# Design review: an antibody Fv against a DUF1127 protein

The Fv covers a surface in the C-terminal half of a DUF1127 domain-containing protein from Rhodobacterales. Short helical stretches and their connecting loops present a leucine-rich patch there, bordered by acidic and basic side chains.

Target sequence: MAYANITEHLGHGLTARIRTALDAYKAARTQRAEYRRTVDELSNLSDRELTDLGLGRYDIPEVARRHVYGH

Starting Fv: VH: QVQLQESGPGLVKPSETLSLTCSVSGASISGRNLIWIRQPAGKGLEWIGRFGRYDTIRYNPSLRSRVTMSVDTSKNQFSLKLTSVTAADTAVYYCARENKEYDSSSGLGYWGQGTLVTVSS VL: DIQMTQSPATLSASVGDRVSITCRASQSIDDYLAWYQQKPGKAPKLLIYKASTLQSGVPSRFSGSGSGSEFTLTISSLQPDDFAIYYCQQGYGGRYTFGQGTKVEIK

Predicted complex (target, then binder):
């Protein structure tokens, strides 16, 4: 009786921690995909198009990082 | 018709923060370059800052340490803060928008009517 | 840090005159040059962008020329409505600098 209840209680707590970890993984994966997409978009622009945006090619990694991650 | 309108206090005390908001009607500010410019009485035009694509911001180097721009797309507004003001910051302040989406070569086709901000005790 | 030098500072002219205003950049700005007209108490009005492209609604007597570091605004036949202050503006790399202005006044 008590042994089964303890095991069930621990099982629920472990399940919640696993769900939290999976949600964090999915969020990080989504941001990384968005970062790669933003870098690809900017990298495909011509030098003129980047200049129109107020950017140089050296700016692309930093701009994409700040756009996706906020800093 | 796209219209821009500056709003904020007309009088600011020295050492305090100047805060202005530009309200835009007739078009979304999303996807547009957003600019602040000022003009002291009887003097030329001075660029303050630009907000652009990918949330990029460029500031006039002479003001960079004191200036902050922000954008609120849900209100269709963008804002200017200038800290530690002195009498030298007394000017007419304009908000503006570039003609073409994210194109600094297209000029500033849309201007607010301007608002005078006086820095005085 | 691109400086814009505008000349002349003041230009006295009569209705019907052909007038020109020059703007020089401290480095090449390609064609990232705009011209504005400003009247007392009003916001500037865009006349020309990309050095030579006429803004919609601006009379064809206004024209712009140049590229790189030297640019000219020309009014082919000055009208009474054209007495104002004119500014050039560079926009290279999303940073802006205005010339100090040229006042066009009646002779």
């Amino acid at each position: 009786m008590a042994y089964a209840n303890i095991t069930e209680h621990l099982g629920h707590g472990l399940t919640a921690r696993i769900r939290t970890a999976l949600d964090a993984y999915k969020a990080a994966r989504t941001q990384r995909a968005e970062y790669r997409r933003t870098v690809d978009e900017l990298s495909n622009l011509s030098d003129r198009e980047l200049t129109d945006l107020g950017l140089g090619r050296y700016d692309i990694p930093e701009v994409a990082r700040r756009h996706v991650y906020g800093h | 018709q796209v219209q821009l309108q500056e709003s904020g206090p007309g009088l600011v005390k020295p050492s305090e923060t100047l805060s202005l908001t530009c309200s835009v009607s007739g078009a979304s500010i999303s996807g547009r370059n957003l600019i602040w410019i000022r003009q002291p009485a009887g003097k030329g035009l001075e660029w303050i800052g630009r907000f652009g694509r990918y949330d990029t911001i460029r500031y006039n180097p002479s003001l960079r340490s004191r200036v902050t721009m922000s954008v609120d797309t849900s209100k269709n507004q963008f804002s200017l803060k200038l800290t530690s003001v002195t009498a030298a910051d007394t000017a007419v302040y304009y908000c503006a928008r570039e003609n073409k989406e994210y194109d600094s070569s297209s000029g500033l086709g849309y201007w607010g009517q301007g608002t005078l901000v006086t820095v005085s005790s | 840090d691109i400086q814009m030098t505008q000349s002349p500072a003041t230009l006295s002219a009569s209705v019907g005159d052909r007038v020109s205003i020059t703007c020089r950049a401290s480095q090449s700005i390609d064609d990232y040059l705009a011209w504005y007209q400003q009247k007392p108490g009003k916001a500037p009005k865009l006349l020309i962008y990309k050095a030579s492209t006429l803004q919609s609604g601006v009379p064809s007597r206004f024209s712009g020329s140049g590229s790189g570091s030297e640019f000219t605004l020309t009014i082919s036949s000055l009208q009474p409505d054209d007495f104002a202050i004119y500014y050039c503006q560079q926009g290279y790399g999303g940073r802006y600098t205005f010339g100090q202005g040229t006042k066009v006044e009646i002779k």

The prefixes H: and L: mark the binder's heavy and light chains, and target residues carry no prefix. Numbering runs sequentially along each chain rather than following an antibody scheme. Every structure, and every verdict on whether binding rises, falls or holds, comes from computation rather than measurement.

At the start, CDR-H2 lies across T38, E41, L42, L53, G54, D59, V63 and H67, while CDR-H3 and the light chain gather around R48, T51 and D52. Each mutant is made from the best design so far and compared with it.

## L:Y32->D

The substitution L:Y32->D is predicted to be very harmful. In CDR-L1, the tyrosine lies against R48, T51 and D52 and hydrogen-bonds to R48 and D52. The mutant cannot be placed reliably on the target, so its contacts are unknown. Aspartate could in principle pair with R48, but L:D30 and L:D31 already do so. It probably sacrifices a broad packing surface while bringing negative charge close to D52.

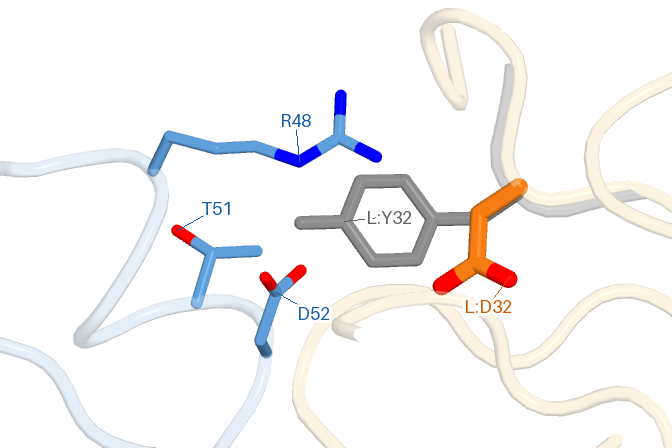
L:Y32->D laid onto the earlier pose beside R48, T51 and D52, with the old side chain gray, the new one orange and target residues blue. These views use one predicted model apiece and draw its polar contacts as dashes; the text follows the consensus of the predictions, so the two can differ.

## H:R50->Y

With H:R50->Y, predicted binding is reduced. This CDR-H2 arginine hydrogen-bonds to the backbone of L53, and the tyrosine version has no dependable pose. A long, flexible, positively charged donor plausibly suits the backbone carbonyls at this helix end better than a rigid ring does.

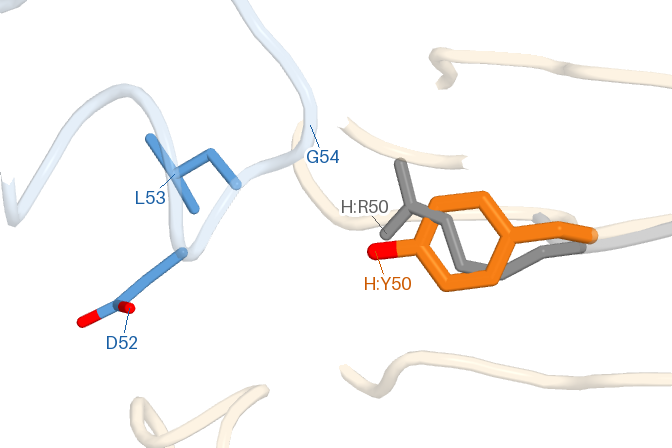
H:R50->Y laid onto the earlier pose, near D52, L53 and G54.

## H:Y54->W/H:Y102->N/L:Y32->M

Together, H:Y54->W/H:Y102->N/L:Y32->M are predicted to impair binding. Each substitution replaces an interface tyrosine. H:Y54 rests against T38, L42, V63 and H67 and hydrogen-bonds to E41, H:Y102 in CDR-H3 covers L53, and L:Y32 spans R48, T51 and D52. The new binding geometry is uncertain. Tryptophan may be too bulky, asparagine too polar or methionine too flexible, but this mutant cannot separate those possibilities.

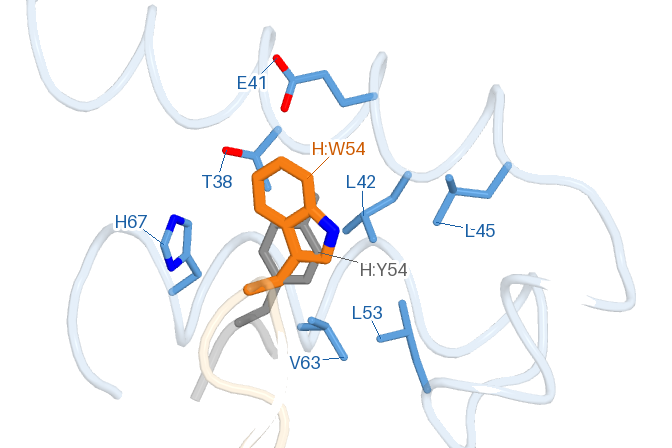
H:Y54->W among T38, E41, L42, L45, L53, V63 and H67.

## H:R53->Y/H:Y54->F/H:R58->I

The CDR-H2 combination H:R53->Y/H:Y54->F/H:R58->I is predicted to be severely damaging. In the starting design, H:R53 leans on L53, while H:R58 hydrogen-bonds to the G54 backbone and forms a salt bridge with D59. No trustworthy pose emerges for the mutant. Isoleucine can make neither polar interaction, and phenylalanine lacks the hydroxyl that H:Y54 offers E41, so lost polar anchoring is a reasonable inference.

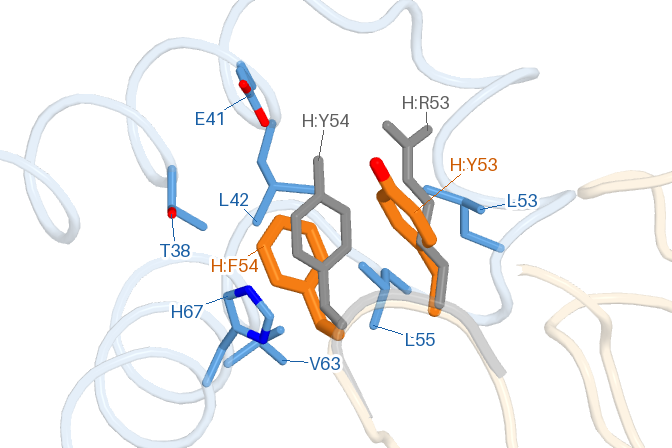
H:Y54->F and H:R53->Y laid onto the earlier pose, with target residues including E41, L42, L53 and H67.

## H:D55->Y/L:D30->Q/L:G94->H

Predicted binding is sharply reduced by H:D55->Y/L:D30->Q/L:G94->H. The aspartates serve opposite ends of the site: H:D55 hydrogen-bonds to H67, and L:D30 forms a salt bridge with R48. L:G94 in CDR-L3 only grazes T51 and G54. The mutant's position on the target is unresolved. Losing either carboxylate could be costly, as could fitting a histidine ring where there was no side chain.

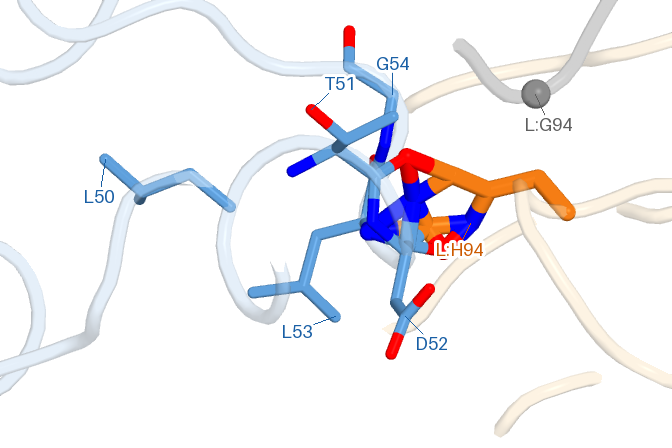
L:G94->H beside the target stretch from L50 to G54.

## H:Y102->E

On its own, H:Y102->E is predicted to be harmful. The tyrosine lies against L53, and the model finds no reliable placement once it is replaced. Glutamate is a poor partner for leucine and may also be repelled by the acidic residues on this face. The starting design is still the best design so far.

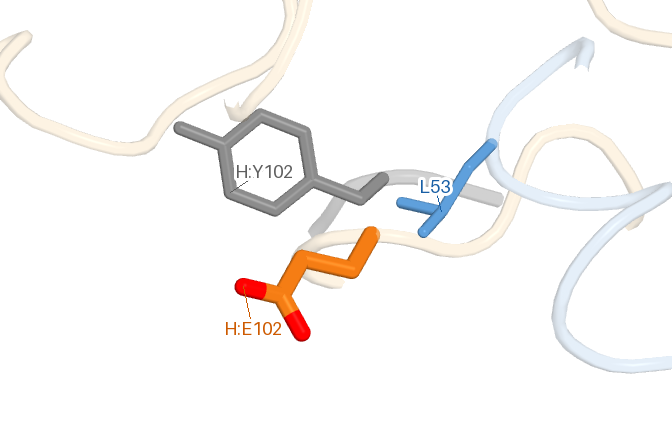
H:Y102->E next to L53.

## H:T56->V/H:R58->K/L:Y32->F

The set H:T56->V/H:R58->K/L:Y32->F is predicted to improve binding. H:T56 touched V63, whereas the similarly shaped but nonpolar valine meets L55. H:K58 keeps the hydrogen bond to the G54 backbone and lies against that residue, without the salt bridge to D59. L:F32 gives up the tyrosine's hydrogen bonds and packs against R48 only.

Elsewhere, H:S104 adds a hydrogen bond to D52, H:Y102 leaves L53, and L:K50 moves away from the like charge of R48. No single substitution can take the credit, but the D59 salt bridge and the L:Y32 hydroxyl appear dispensable in this setting. All three substitutions are carried forward.

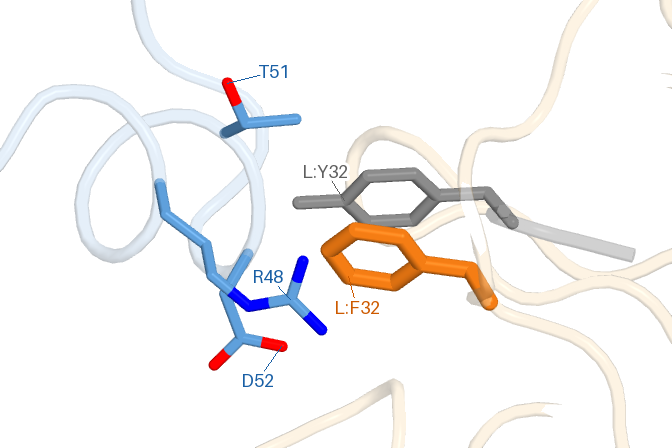
L:Y32->F beside R48, T51 and D52.

## L:G93->L

Adding L:G93->L is predicted to impair binding. The CDR-L3 glycine only brushes T51 and G54, while leucine packs against T51, as L:F32 now does too. L:K50, however, returns to the vicinity of R48. That repulsion or strain in the loop may offset the added packing, though the contacts do not clearly explain the loss. Glycine is kept.

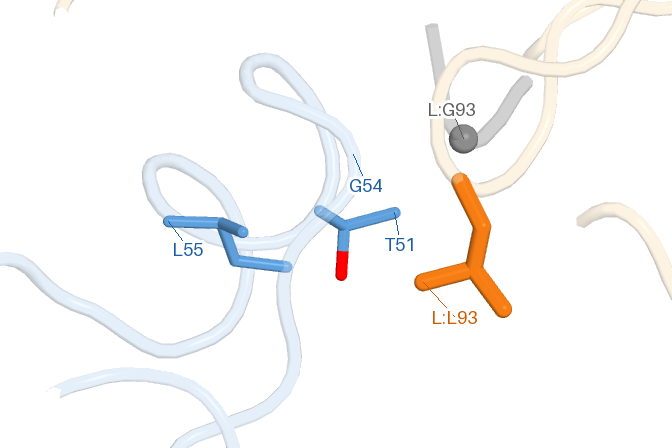
L:G93->L near T51, G54 and L55.

## H:S104->G

The CDR-H3 substitution H:S104->G is predicted to be advantageous. Serine hydrogen-bonds to D52 through both its backbone and its side chain, whereas glycine makes a backbone hydrogen bond to R48. The surroundings adjust: L:F32 reaches T51, L:K50 packs against R48, and L:G93 forms a backbone-to-backbone hydrogen bond with T51. H:D103 withdraws from the like charge of D52, and H:K58 loses its hold on G54.

Removing the side chain probably gives the loop room and freedom to settle against this helix. The mutant becomes the best design so far.

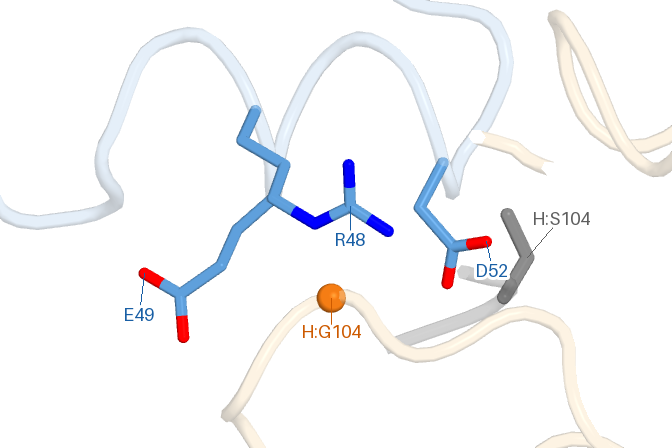
H:S104->G near R48, E49 and D52, with the old binder laid onto the new pose.

## H:R53->N/H:Y54->H/H:G104->P

With H:R53->N/H:Y54->H/H:G104->P, predicted binding falls steeply. Beforehand, H:R53 and H:Y54 both touch L53, and the tyrosine also contacts T38, L42 and H67 while hydrogen-bonding to E41. The mutant has no convincing pose. Its smaller, polar CDR-H2 side chains probably cover the leucines less well. Proline, which stiffens the backbone and has no amide hydrogen, may also disturb the way H:G104 meets R48.

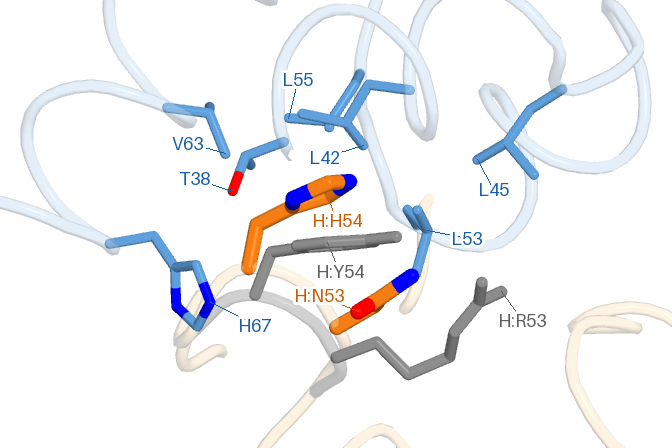
H:Y54->H and H:R53->N laid onto the earlier pose, with target residues including T38, L42, L53 and H67.

## H:D103->R

The charge reversal H:D103->R is predicted to be harmless, with no clear gain. Aspartate only skirts R48 and E49, and arginine similarly skirts L45 and E49 without forming a salt bridge. H:K58 regains contact with G54, while L:G94 loses a backbone hydrogen bond to D52. This CDR-H3 side chain seems too peripheral for its charge to matter much, and aspartate stays.

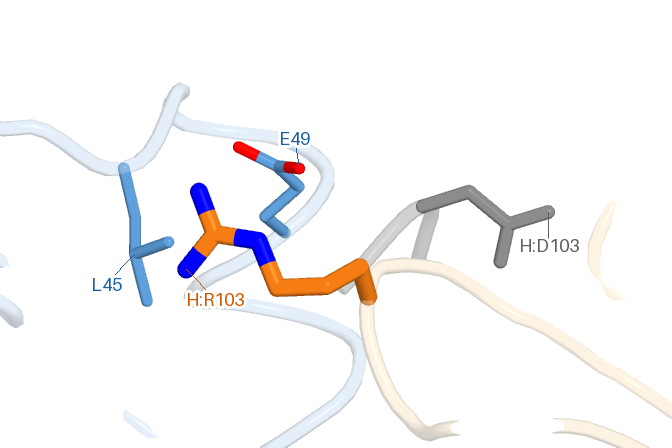
H:D103->R near L45 and E49.

## H:Y102->G

After H:Y102->G, predicted binding is essentially unchanged. By now the tyrosine makes only glancing contact with E49, and glycine has no persistent target contact. H:G104 loses its hydrogen bond to R48, and L:K50 sits close to the like charge of R48, with little net effect. The ring is probably expendable because it no longer covers L53, as it did when glutamate was tried. The substitution is not carried forward.

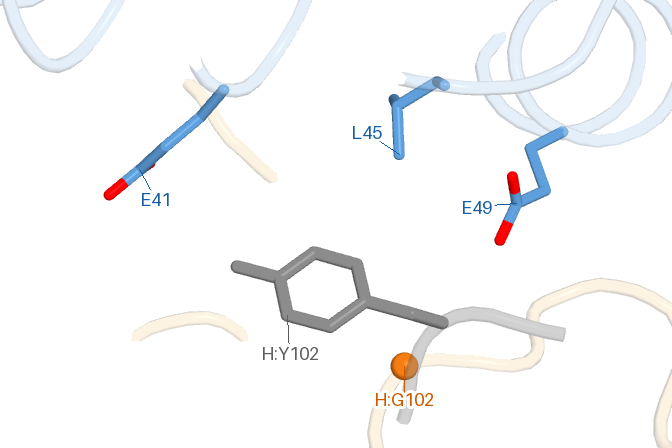
H:Y102->G with E41, L45 and E49.

## H:G52->A/H:E98->D/L:G93->L

Predicted binding is improved by H:G52->A/H:E98->D/L:G93->L. In CDR-H2, alanine brings a methyl group lightly against L53, where glycine had no lasting contact. Neither acid at heavy position 98 engages the target steadily. L:L93 preserves the backbone hydrogen bond to T51 and adds packing against T51 and G54.

H:K58 recovers its hydrogen bond and packing at G54. Meanwhile, H:R53 and H:Y54 leave L53, the H:G104 backbone bonds to D52 instead of R48, and H:D103 again approaches D52.

L:G93->L alone was predicted to be harmful earlier, so its value may depend on H:G104 or on the two accompanying substitutions. The contribution of each is unknown, and all three enter the best design so far.

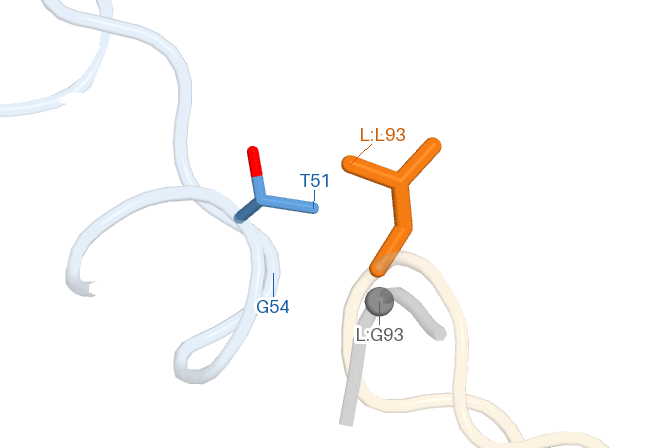
L:G93->L beside T51 and G54.

## H:Y54->F/H:V56->T/H:G104->S

The mutant H:Y54->F/H:V56->T/H:G104->S is predicted to be highly damaging. It removes the hydroxyl that bonds to E41, makes the side chain against L55 more polar, and restores serine where the glycine backbone meets D52. Its pose is too uncertain to read. The result agrees with the earlier preference for glycine over serine, although either CDR-H2 substitution could contribute.

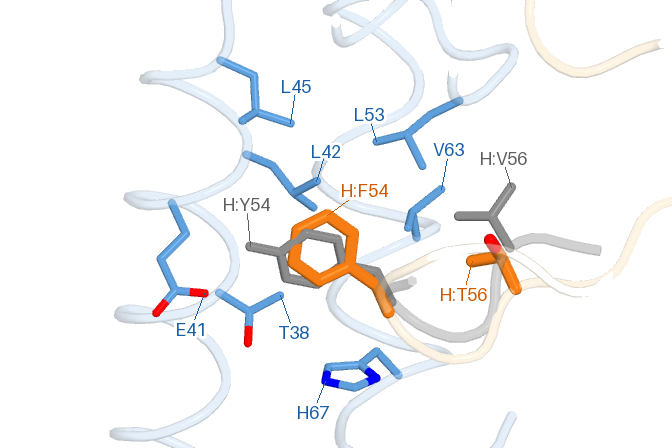
H:Y54->F and H:V56->T laid onto the earlier pose, with target residues including E41, L42, L53 and V63.

## H:Y54->F/H:G104->V/L:Y92->I

In combination, H:Y54->F/H:G104->V/L:Y92->I are predicted to impair binding greatly. Phenylalanine still sits against T38, L42 and H67 and touches E41, but cannot hydrogen-bond to it. Valine presses against D52 in place of the glycine's backbone hydrogen bond. In CDR-L3, isoleucine scarcely reaches T51, which the tyrosine covered.

Backbone hydrogen bonds from H:S105 to D52 and from L:L93 to T51 also disappear. Nonpolar contact appears to be a poor replacement for this polar network.

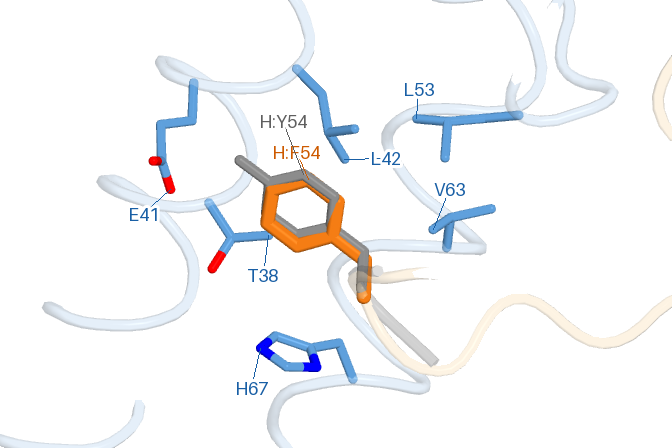
H:Y54->F among T38, E41, L42, L53, V63 and H67.

## H:R50->Y/H:D103->T/L:F32->L

The substitutions H:R50->Y/H:D103->T/L:F32->L are predicted to be very harmful. Arginine bonds to the backbone of D52 and L53, whereas tyrosine bonds to that of L53 and G54. Threonine removes the like-charge pairing with D52 and hardly touches it. Leucine only grazes R48, T51 and D52, where phenylalanine packed against them.

H:Y54 regains L53, but the hydrogen bonds from H:S105 to R48 and from L:L93 to T51 are lost. H:R50->Y was already unfavorable alone, and losing the light-chain ring probably adds to the cost.

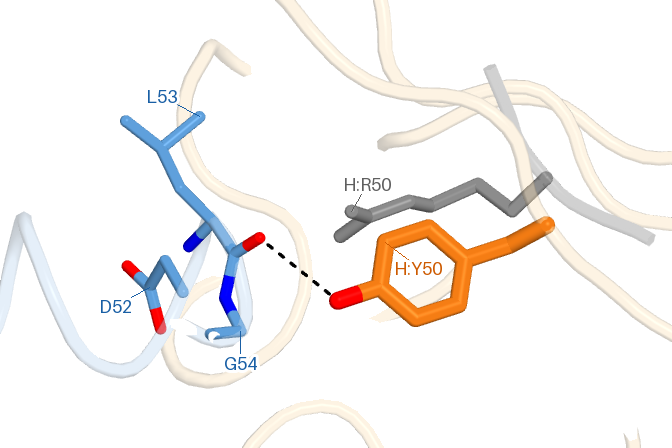
H:R50->Y beside D52, L53 and G54.

## The best design overall

The best design carries H:G52->A/H:T56->V/H:R58->K/H:E98->D/H:S104->G/L:Y32->F/L:G93->L. Its predicted binding is much stronger than that of the starting Fv, and its interface is modelled with confidence.

Final Fv: VH: QVQLQESGPGLVKPSETLSLTCSVSGASISGRNLIWIRQPAGKGLEWIGRFARYDVIKYNPSLRSRVTMSVDTSKNQFSLKLTSVTAADTAVYYCARDNKEYDGSSGLGYWGQGTLVTVSS VL: DIQMTQSPATLSASVGDRVSITCRASQSIDDFLAWYQQKPGKAPKLLIYKASTLQSGVPSRFSGSGSGSEFTLTISSLQPDDFAIYYCQQGYLGRYTFGQGTKVEIK

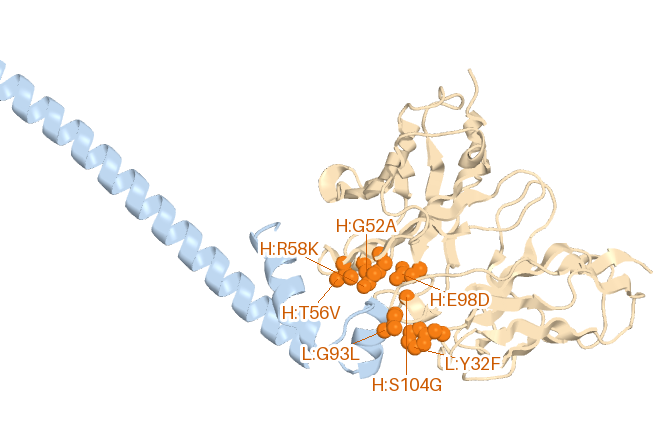
The whole final complex, with the target pale blue, the binder pale orange and side chains that differ from the start as orange spheres.

## What this target wants from a binder

Along the stretch from R48 to G54, the predictions favor close backbone contact supported by packing. Arginine at H:50 bonds to the D52 and L53 backbone, and lysine at H:58 to that of G54. Glycine at H:104 is preferred to serine and, with H:S105, makes backbone hydrogen bonds to D52. An aromatic ring at L:32 covers R48, T51 and D52, while L:D30 and L:D31 supply negative charge for R48. L:Y92 covers T51, joined by L:L93 in a suitable background.

On the neighboring patch, the favored arrangement has tyrosine at H:54, packing against T38, L42 and H67 with its hydroxyl on E41. H:D55 bonds to H67, and the small hydrophobe H:V56 meets L55. Every mutant replacing H:Y54 is predicted to bind less well, though each also carries other substitutions.

The predictions disfavor aspartate at L:32, tyrosine at H:50, and glutamate at H:102 while that position covers L53. More tentatively, they argue against bulk or rigidity at H:104 and against trading hydrogen-bonding groups for purely nonpolar ones at H:54 and H:58. H:102 and H:103 appear more permissive when they lie at the rim, but no substitution tried there brings a predicted gain.